Side-chain changes in a nanobody against heme-degrading monooxygenase HmoA

The target was heme-degrading monooxygenase HmoA from Propionivibrio: MFKVILKRTVPAGKEKELLALVTQLRIGASGQEGYISGETLHNSAKPEEYVVISIWDSEKSWLDWLASEARIAVQTQIDELLGTPTICESYVYPHMTHTV

The starting nanobody, numbered sequentially, was: QVQLVESGGGLVQPGGSLRLSCAASGSTLGGLPRGWYRQAPGKQRELVAHIMGGGITNYADSVKGRFTISRDNAKNTVYLQMNSLKPEDTAVYYCNEALQWLSPGGDLSEGLYRSWGQGTQVTVSS

In silico complex, binder last:
């Protein structure tokens, strides 16, 4: 399981347009092999700070989505809308070792 | 898929200027992050500058104020204007196209780059 955290700073007045673009990303991602789930949140103390938590079955599935033309087209619109980059952080569960 | 070709390298005196070009051919999806990296002999490849949609740029501290990255979307070409060149700028310069920014500093990780160019040599020597 491969978990991705996508961080965005959303200027006041751009929330509706950003959320529409994130919805387009979610729709595209939901059709991708290995997609599990996604959710959109903003920081309770700093509502301009948005995060998307995106869960994939593997790093390969995430990288295939990341390289897709559908994702690139929508992310380009997000970059132009916000004027700041989307920050991507990826996580895996720590390895668990069984003792005999 | 996408092919990147660097040009504009050469030999220049300290204090001189060069302009590097990175032309992309093949499938073009404007707006992807494009950047310049350099590698001196015996050193790891290091970031020089990135540019992406919305006019967002990032520079290594060692080149801030001397180098300028720009993009011509009509020609699908990214430029690196290098002014006030120093001997420590001597390296092979590579351009790339990336899929995403990874961290606030534009740090690299393996597997996030769509393609790299072949490199162009820049030599700054008196």
């Amino acid at each position: 399981m491969f978990k991705v955290i996508l961080k965005r700073t959303v200027p006041a007045g751009k929330e509706k347009e950003l959320l529409a673009l994130v919805t387009q990303l979610r729709i595209g991602a939901s059709g991708q092999e290995g997609y599990i789930s996604g959710e959109t949140l903003h920081n309770s103390a700093k509502p301009e700070e948005y995060v998307v938590i995106s869960i994939w079955d593997s790093e390969k599935s995430w990288l295939d989505w990341l390289a897709s033309e559908a994702r690139i087209a929508v992310q380009t619109q997000i970059d132009e809308l916000l004027g700041t980059p989307t920050i991507c952080e990826s996580y895996v569960y720590p390895h668990m070792t069984h003792t005999v | 898929q996408v092919q990147l070709v660097e040009s504009g390298g050469g030999l220049v005196q300290p204090g001189g200027s060069l302009r590097l070009s990175c032309a992309a051919s093949g499938s073009t999806l404007g707006g992807l992050p494009r950047g310049w990296y350099r590698q001196a002999p015996g050193k790891q490849r290091e970031l020089v500058a990135h540019i992406m949609g919305g006019g967002i740029t990032n520079y290594a501290d060692s080149v801030k104020g001397r180098f300028t990255i720009s993009r011509d979307n009509a020609k699908n070409t990214v430029y690196l204007q290098m002014n006030s060149l120093k001997p420590e700028d001597t390296a092979v310069y590579y351009c790339n196209e990336a899929l995403q920014w990874l961290s606030p500093g534009g740090d690299l990780s393996e597997g996030l780059y769509r393609s790299w160019g072949q490199g162009t040599q820049v030599t700054v020597s008196s």

All structures and changes in binding described here were predicted, not measured.

The first variant combined L99R and G111L in the binder's CDR3. L99 lay against target helix residues L66 and A67, with a backbone hydrogen bond to R71, while G111 grazed target L63. When the pair was introduced, predicted binding was weakened, and the variant could not be placed reliably. Arginine may have suited neither the hydrophobic patch nor the positive R71, though added bulk at 111 could also have mattered. The starting design remained the parent sequence, the best so far and the basis for further changes.

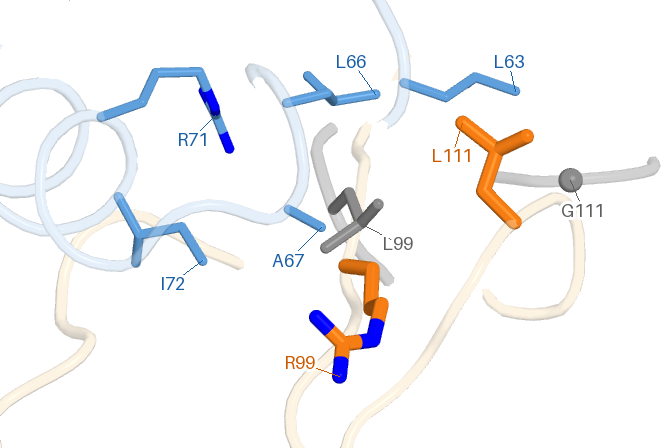
L99R and G111L near target L63, L66, A67 and R71, with old side chains gray, new ones orange and target residues blue. The close-ups each come from a single predicted structure, whose polar contacts are dashed; a bond that most other predictions lack is treated as absent in the text.

Next came L99N with M52F, which replaced a CDR2 methionine resting on target D79 and P85. Under this variant, interaction with the target was predicted to be disfavoured, again without a dependable binding position. Both polar replacements for L99 had now been dropped, suggesting a preference for a hydrophobic side chain, although neither was tested alone.

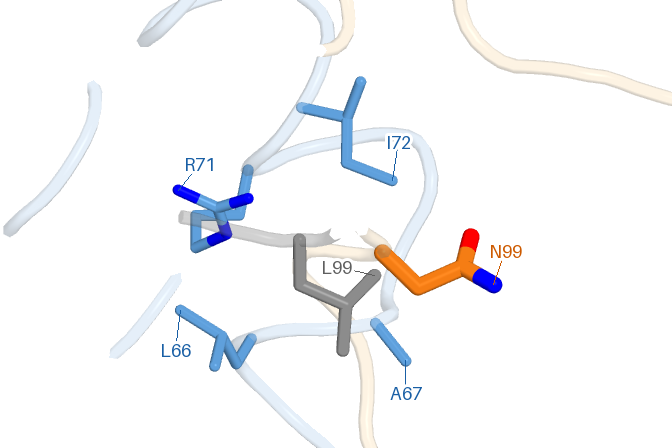
L99N laid onto the earlier design's pose, beside target L66, A67, R71 and I72.

I56S was paired with L102M. In CDR2, I56 covered the target loop at G83, T84 and P85, while L102 in CDR3 had no consistent partner. The model said these changes weakened the interface, and the geometry was uncertain. A small polar serine plausibly covered the loop less well, but the methionine could have contributed.

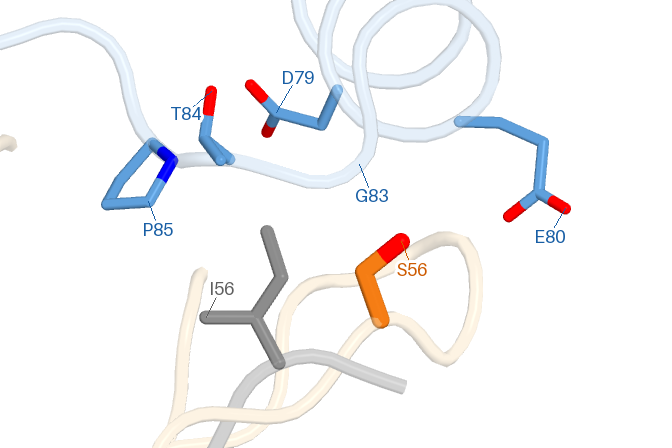
I56S beside target D79, E80, G83, T84 and P85.

G31T and Q100N followed. G31 in CDR1 brushed target T76, and Q100 in CDR3 touched target L66 and C88 and hydrogen-bonded to the T86 backbone. When both were introduced, predicted binding was weakened and no trustworthy pose emerged. Asparagine keeps the amide but is a carbon shorter, so it may have fallen short of that backbone. Threonine might also have restricted CDR1.

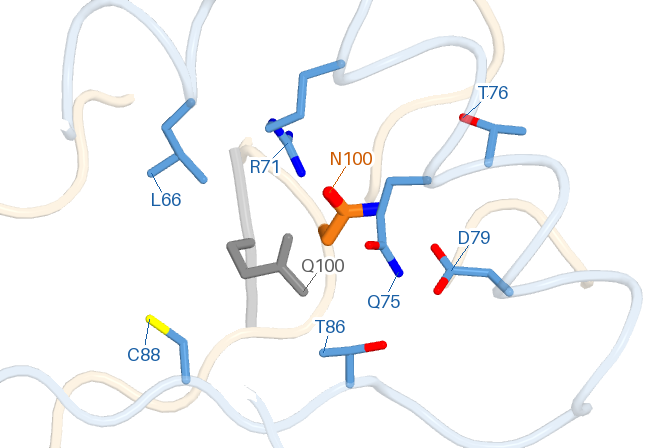
Q100N laid onto the earlier design's pose, near target L66, T86 and C88.

L102I was tried alone, at the CDR3 position that had no lasting target contact. Under this variant, the predicted interaction was favoured, and it became the parent sequence. Isoleucine made no lasting contact either, so the contacts did not explain the gain. Its branching close to the backbone favours extended conformations and may have helped shape the loop.

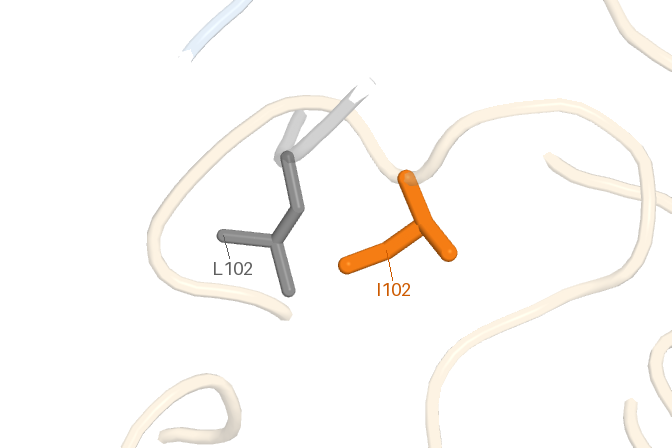
L102I with the old binder laid onto the new pose, and no target residue close enough to draw.

M52F was then tested by itself, with M52 now touching only target D79. The model said it left the interface about as strong as before, and the change was not kept. The ring reached target D79, T84 and P85, but binder I56 lost T84 and P85, and binder Q100 lost L66. The gains and losses apparently cancelled.

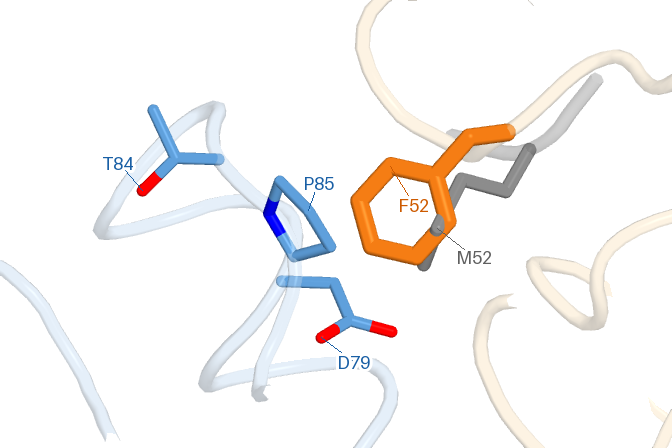
M52F beside target D79, T84 and P85.

The next variant combined M52F, at that same D79 contact, with S103G, at a CDR3 serine with no regular target partner. When these were introduced into the parent sequence, predicted binding improved, and both were carried forward. F52 again covered target D79, T84 and P85. Binder W101 gained target I87 and binder R114 formed a salt bridge with E69, while I56 lost G83. Since M52F alone had been neutral, S103G made the difference in this background. Glycine made no steady contact itself, but its backbone freedom may have let CDR3 settle against the target strand.

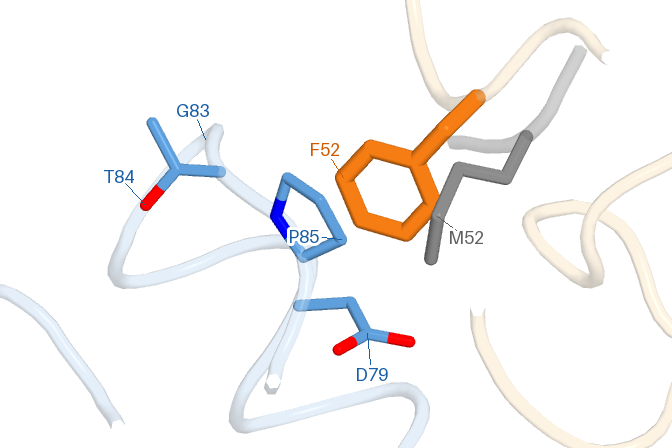
M52F beside target D79, G83, T84 and P85.

A98L and I102L altered CDR3 residues that were not consistently touching the target. Under this variant, the predicted interaction was strongly disfavoured. L98 found no partner, L102 skimmed target I87, C88 and E89, and the binder shifted. Its Q100 gained hydrogen bonds to target W62 and S90, and I56 regained G83, but F52 lost D79 and T84, and L99 lost its bond to R71. Undoing the earlier gain at 102 was a plausible cause, though A98L was not separated from it.

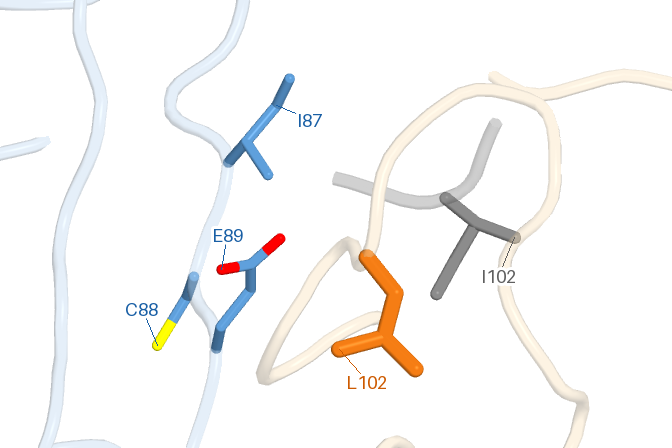
I102L with the old binder laid onto the new pose, near target I87, C88 and E89.

I102L was next combined with L108P, at another CDR3 position without a steady contact. The model said the pair greatly weakened the interface. L102 grazed target C88, P108 had no stable partner, and binder I56 lost P85. This again fitted a preference for isoleucine at 102, although proline could also have distorted the loop.

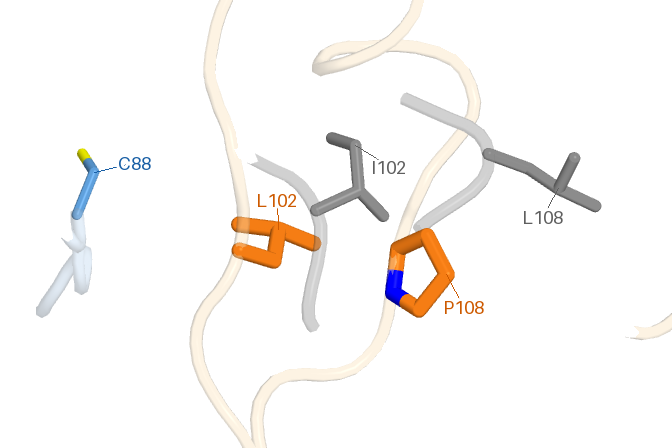
I102L and L108P, with target C88.

L108P then accompanied L112I, which replaced a CDR3 leucine lightly touching target L63 and L66. When they were introduced, predicted binding fell sharply. I112 kept only a faint contact with L63. Binder I56 regained target G83, but F52 lost T84 and the R114 salt bridge disappeared. Proline restricts the backbone and cannot donate a backbone hydrogen bond, making it a suspect in both variants that carried it, though it was never isolated.

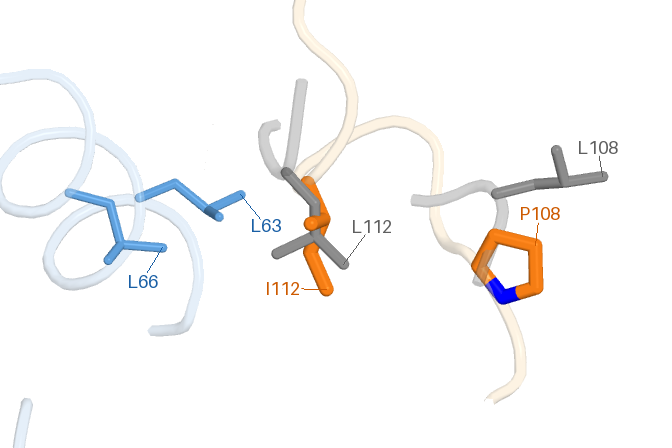
L112I and L108P, with target L63 and L66.

I56W and G111I enlarged the binder residue resting on target T84 and P85 and the glycine brushing target L63 and L66. Under this variant, the predicted interaction was heavily disfavoured. W56 lay against G83 and P85, I111 pressed against L63, and binder Q100 recovered its hydrogen bond to the T86 backbone. These contacts did not account for the loss. Tryptophan may have been too bulky beside binder F52, or CDR3 may have needed glycine's flexibility.

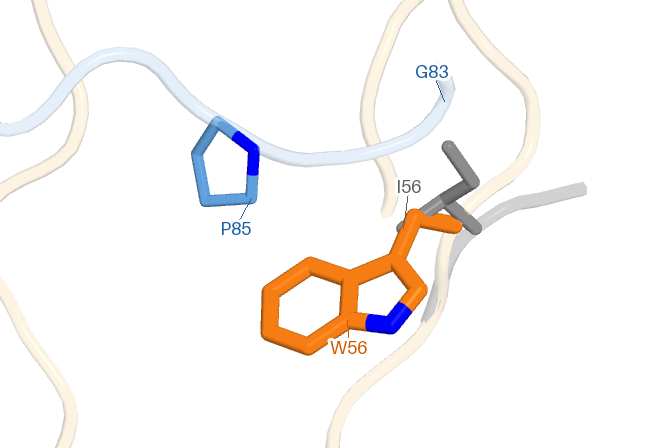
I56W with the old binder laid onto the new pose, beside target G83 and P85.

L29F was paired with I56T. L29 in CDR1 had no persistent contact in this parent sequence, while I56 sat on target T84 and P85. The model said the changes weakened the interface substantially. F29 found no partner, and T56 traded the isoleucine's contacts for a hydrogen bond to the target G83 backbone. An exposed hydrogen bond competes with water and may have been poor compensation, although L29F could have shared the blame.

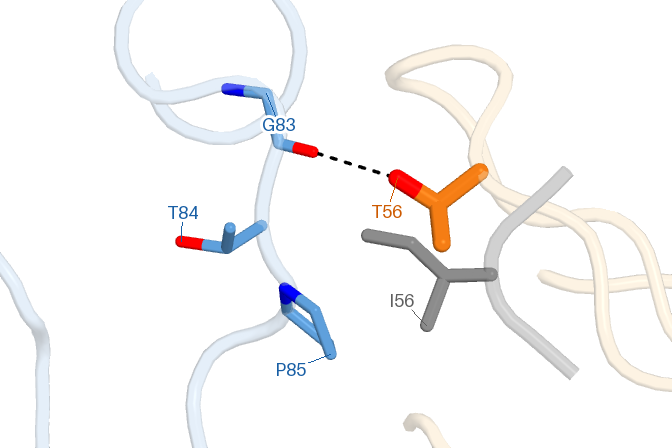
I56T beside target G83, T84 and P85.

I56V and G111S made smaller alterations at the binder positions facing target T84 and P85, and target L63 and L66, respectively. When they were introduced, predicted binding was weakened. V56 only skimmed G83, S111 touched L63, and binder R114 lost its salt bridge to E69. Valine was perhaps too short to cover the loop, and even serine restricts a backbone more than glycine does.

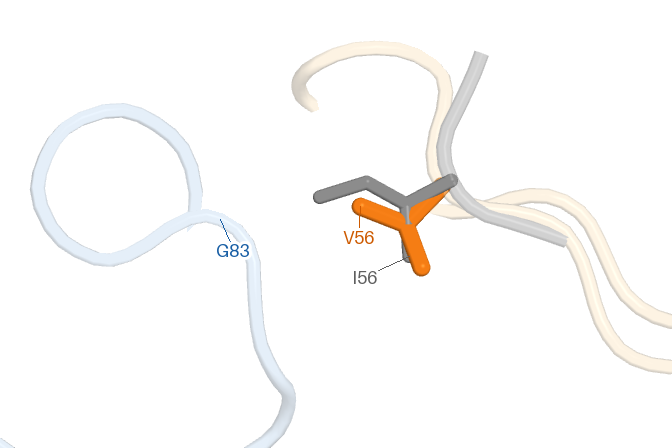
I56V with the old binder laid onto the new pose, beside target G83.

G111R and L112I changed the neighbouring binder residues that both lightly touched target L63 and L66. Under this variant, the predicted interaction was markedly disfavoured. R111 contacted L63 and formed a salt bridge with target E59, but I112 lost steady contact, F52 lost T84, and R114 lost E69. Every variant replacing G111 had fared worse, which suggested that the loop preferred glycine, though each carried a second change.

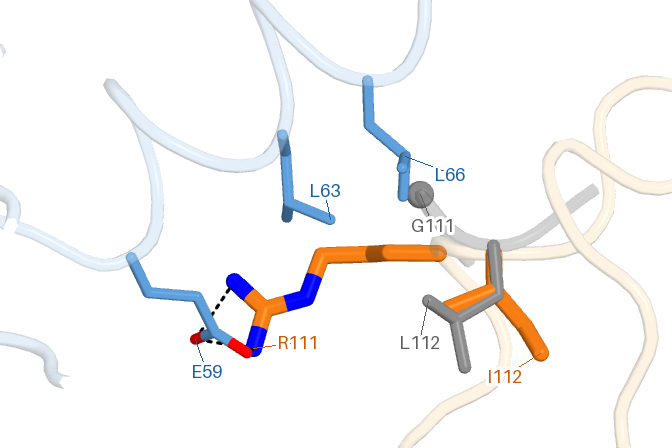
G111R and L112I near target E59, L63 and L66.

G31D came with F52Y. Binder G31 now grazed target D79, and F52 covered target D79, T84 and P85. The model said the pair severely weakened the interface, and it could not settle on a binding position. Aspartate near D79 could have brought charge repulsion, while the tyrosine hydroxyl may not have fitted the site occupied by the plain ring.

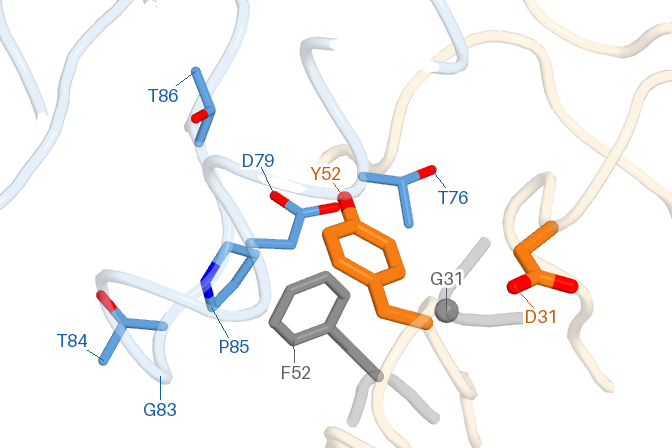
F52Y and G31D near target T76, D79, T84 and P85.

F52P and Q100Y replaced that same binder ring and the glutamine lying against target C88. When they were introduced, predicted binding was much weaker, with no reliable placement. Proline would remove most of the surface covering the target loop and could bend the binder's backbone, while tyrosine might crowd the space between target helix and strand. Either could have been responsible.

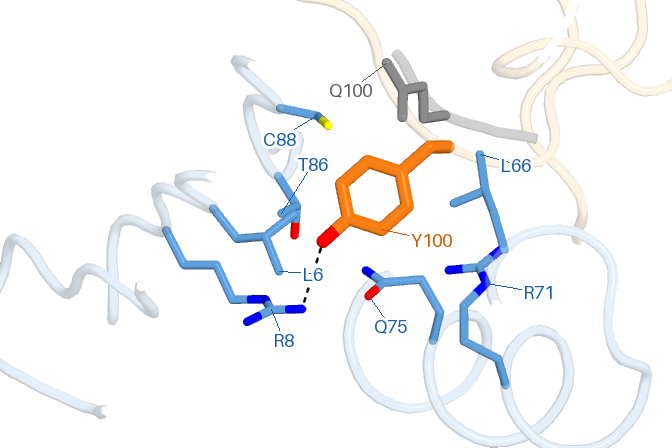
Q100Y among target L6, L66, R71, T86 and C88.

L29S and F52G shrank a binder leucine with no steady partner and the phenylalanine on target D79, T84 and P85. Under this variant, the predicted interaction was strongly disfavoured. S29 brushed target I72, G52 held no contact, and the binder moved. I56 regained G83, but W101 lost I87 and R114 lost E69. Removing the ring probably cost an anchor, although the serine's part was unknown.

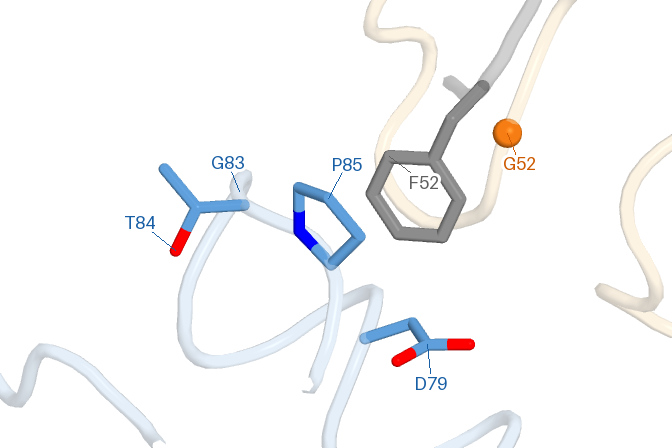
F52G beside target D79, G83, T84 and P85.

A98L and L112I were then combined in CDR3, where A98 had no regular contact and L112 grazed target L63 and L66. The model said they strengthened the interface, and this became the parent sequence. I112 nestled against target W62 and L63, while L98 still had no steady partner. Binder L29 regained target E69, Q100 recovered its bond to the T86 backbone, and I56 moved from T84 and P85 to G83. The R114 salt bridge was lost, so it was apparently dispensable. Each change had appeared in much poorer variants with other partners. Perhaps L98 supported the loop from within and let I112 reach the hydrophobic helix face, but neither could be credited alone.

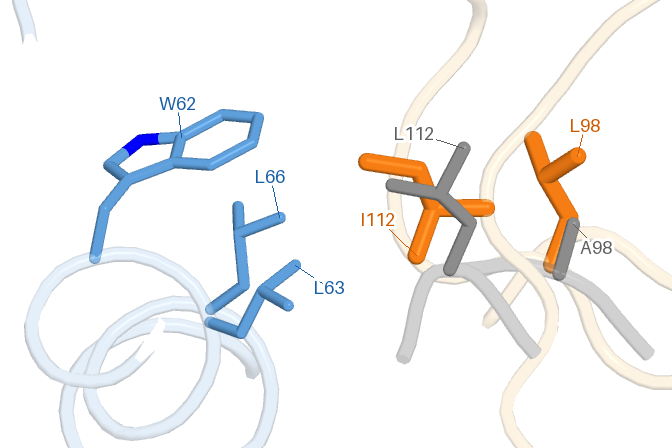
L112I and A98L, with target W62, L63 and L66.

F52Y was tested alone, adding a hydroxyl to the binder ring on target D79, T84 and P85. When it was introduced into the parent sequence, predicted binding dropped steeply. Y52 kept no stable target contact, binder L108 lost P85, and binder I112 lost W62. The hydroxyl probably lacked room or a suitable partner, dislodging the ring and disturbing CDR3 as well.

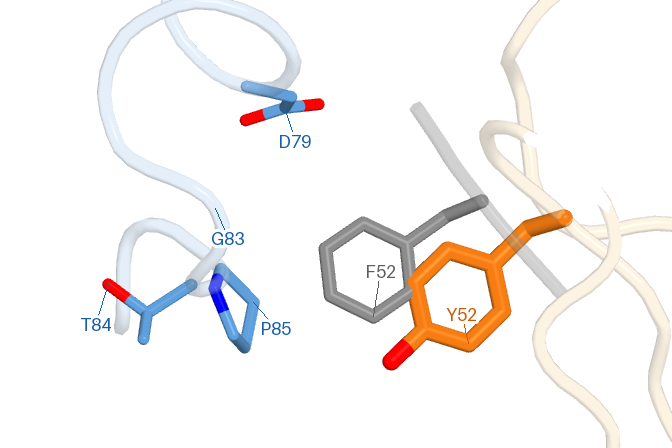
F52Y beside target D79, G83, T84 and P85.

The best design overall carried M52F, A98L, L102I, S103G and L112I. It was predicted to bind far better than the starting nanobody, with a confidently modelled interface.

Its sequence was: QVQLVESGGGLVQPGGSLRLSCAASGSTLGGLPRGWYRQAPGKQRELVAHIFGGGITNYADSVKGRFTISRDNAKNTVYLQMNSLKPEDTAVYYCNELLQWIGPGGDLSEGIYRSWGQGTQVTVSS

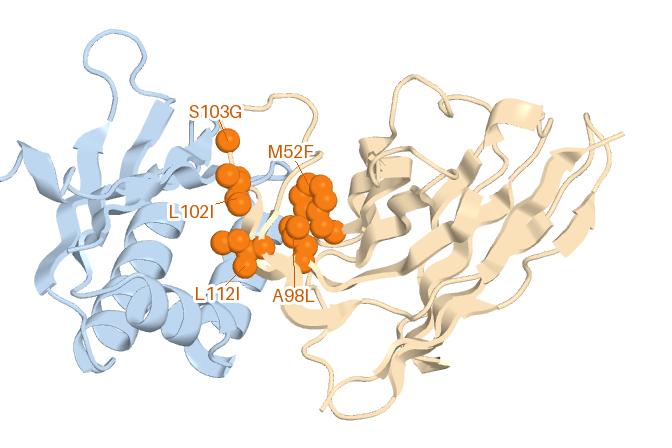
The final complex, with the target pale blue, the binder pale orange and side chains that differ from the start as orange spheres.

Taken together, the predictions favoured hydrophobic cover over the target's loop and helices. Binder F52 covered target D79, T84 and P85, assisted by I56 on G83 and L108 on P85. Along the helices, binder I112 met W62 and L63, L99 met A67 and made a backbone hydrogen bond to R71, L29 met E69 and I72, and L32 also met I72.

At the target strand, the predictions favoured hydrogen bonding and a suitably shaped CDR3. Binder Q100 touched L66 and C88 and reached the T86 backbone, W101 rested on P85, and both W101 and G103 made backbone-to-backbone hydrogen bonds with C88. Isoleucine at 102 and glycine at 103 were preferred even without side-chain contacts, and leucine at 98 was favoured in combination with I112.

The clearest thing to avoid was tyrosine at binder position 52. With less certainty, because the changes came in pairs, the predictions also disfavoured glycine or proline at 52, polar residues at 99, proline at 108, and replacing L29, G31, I56, Q100 or G111. A new salt bridge or hydrogen bond did not by itself mean better predicted binding, particularly when it came with a loss of the existing close fit.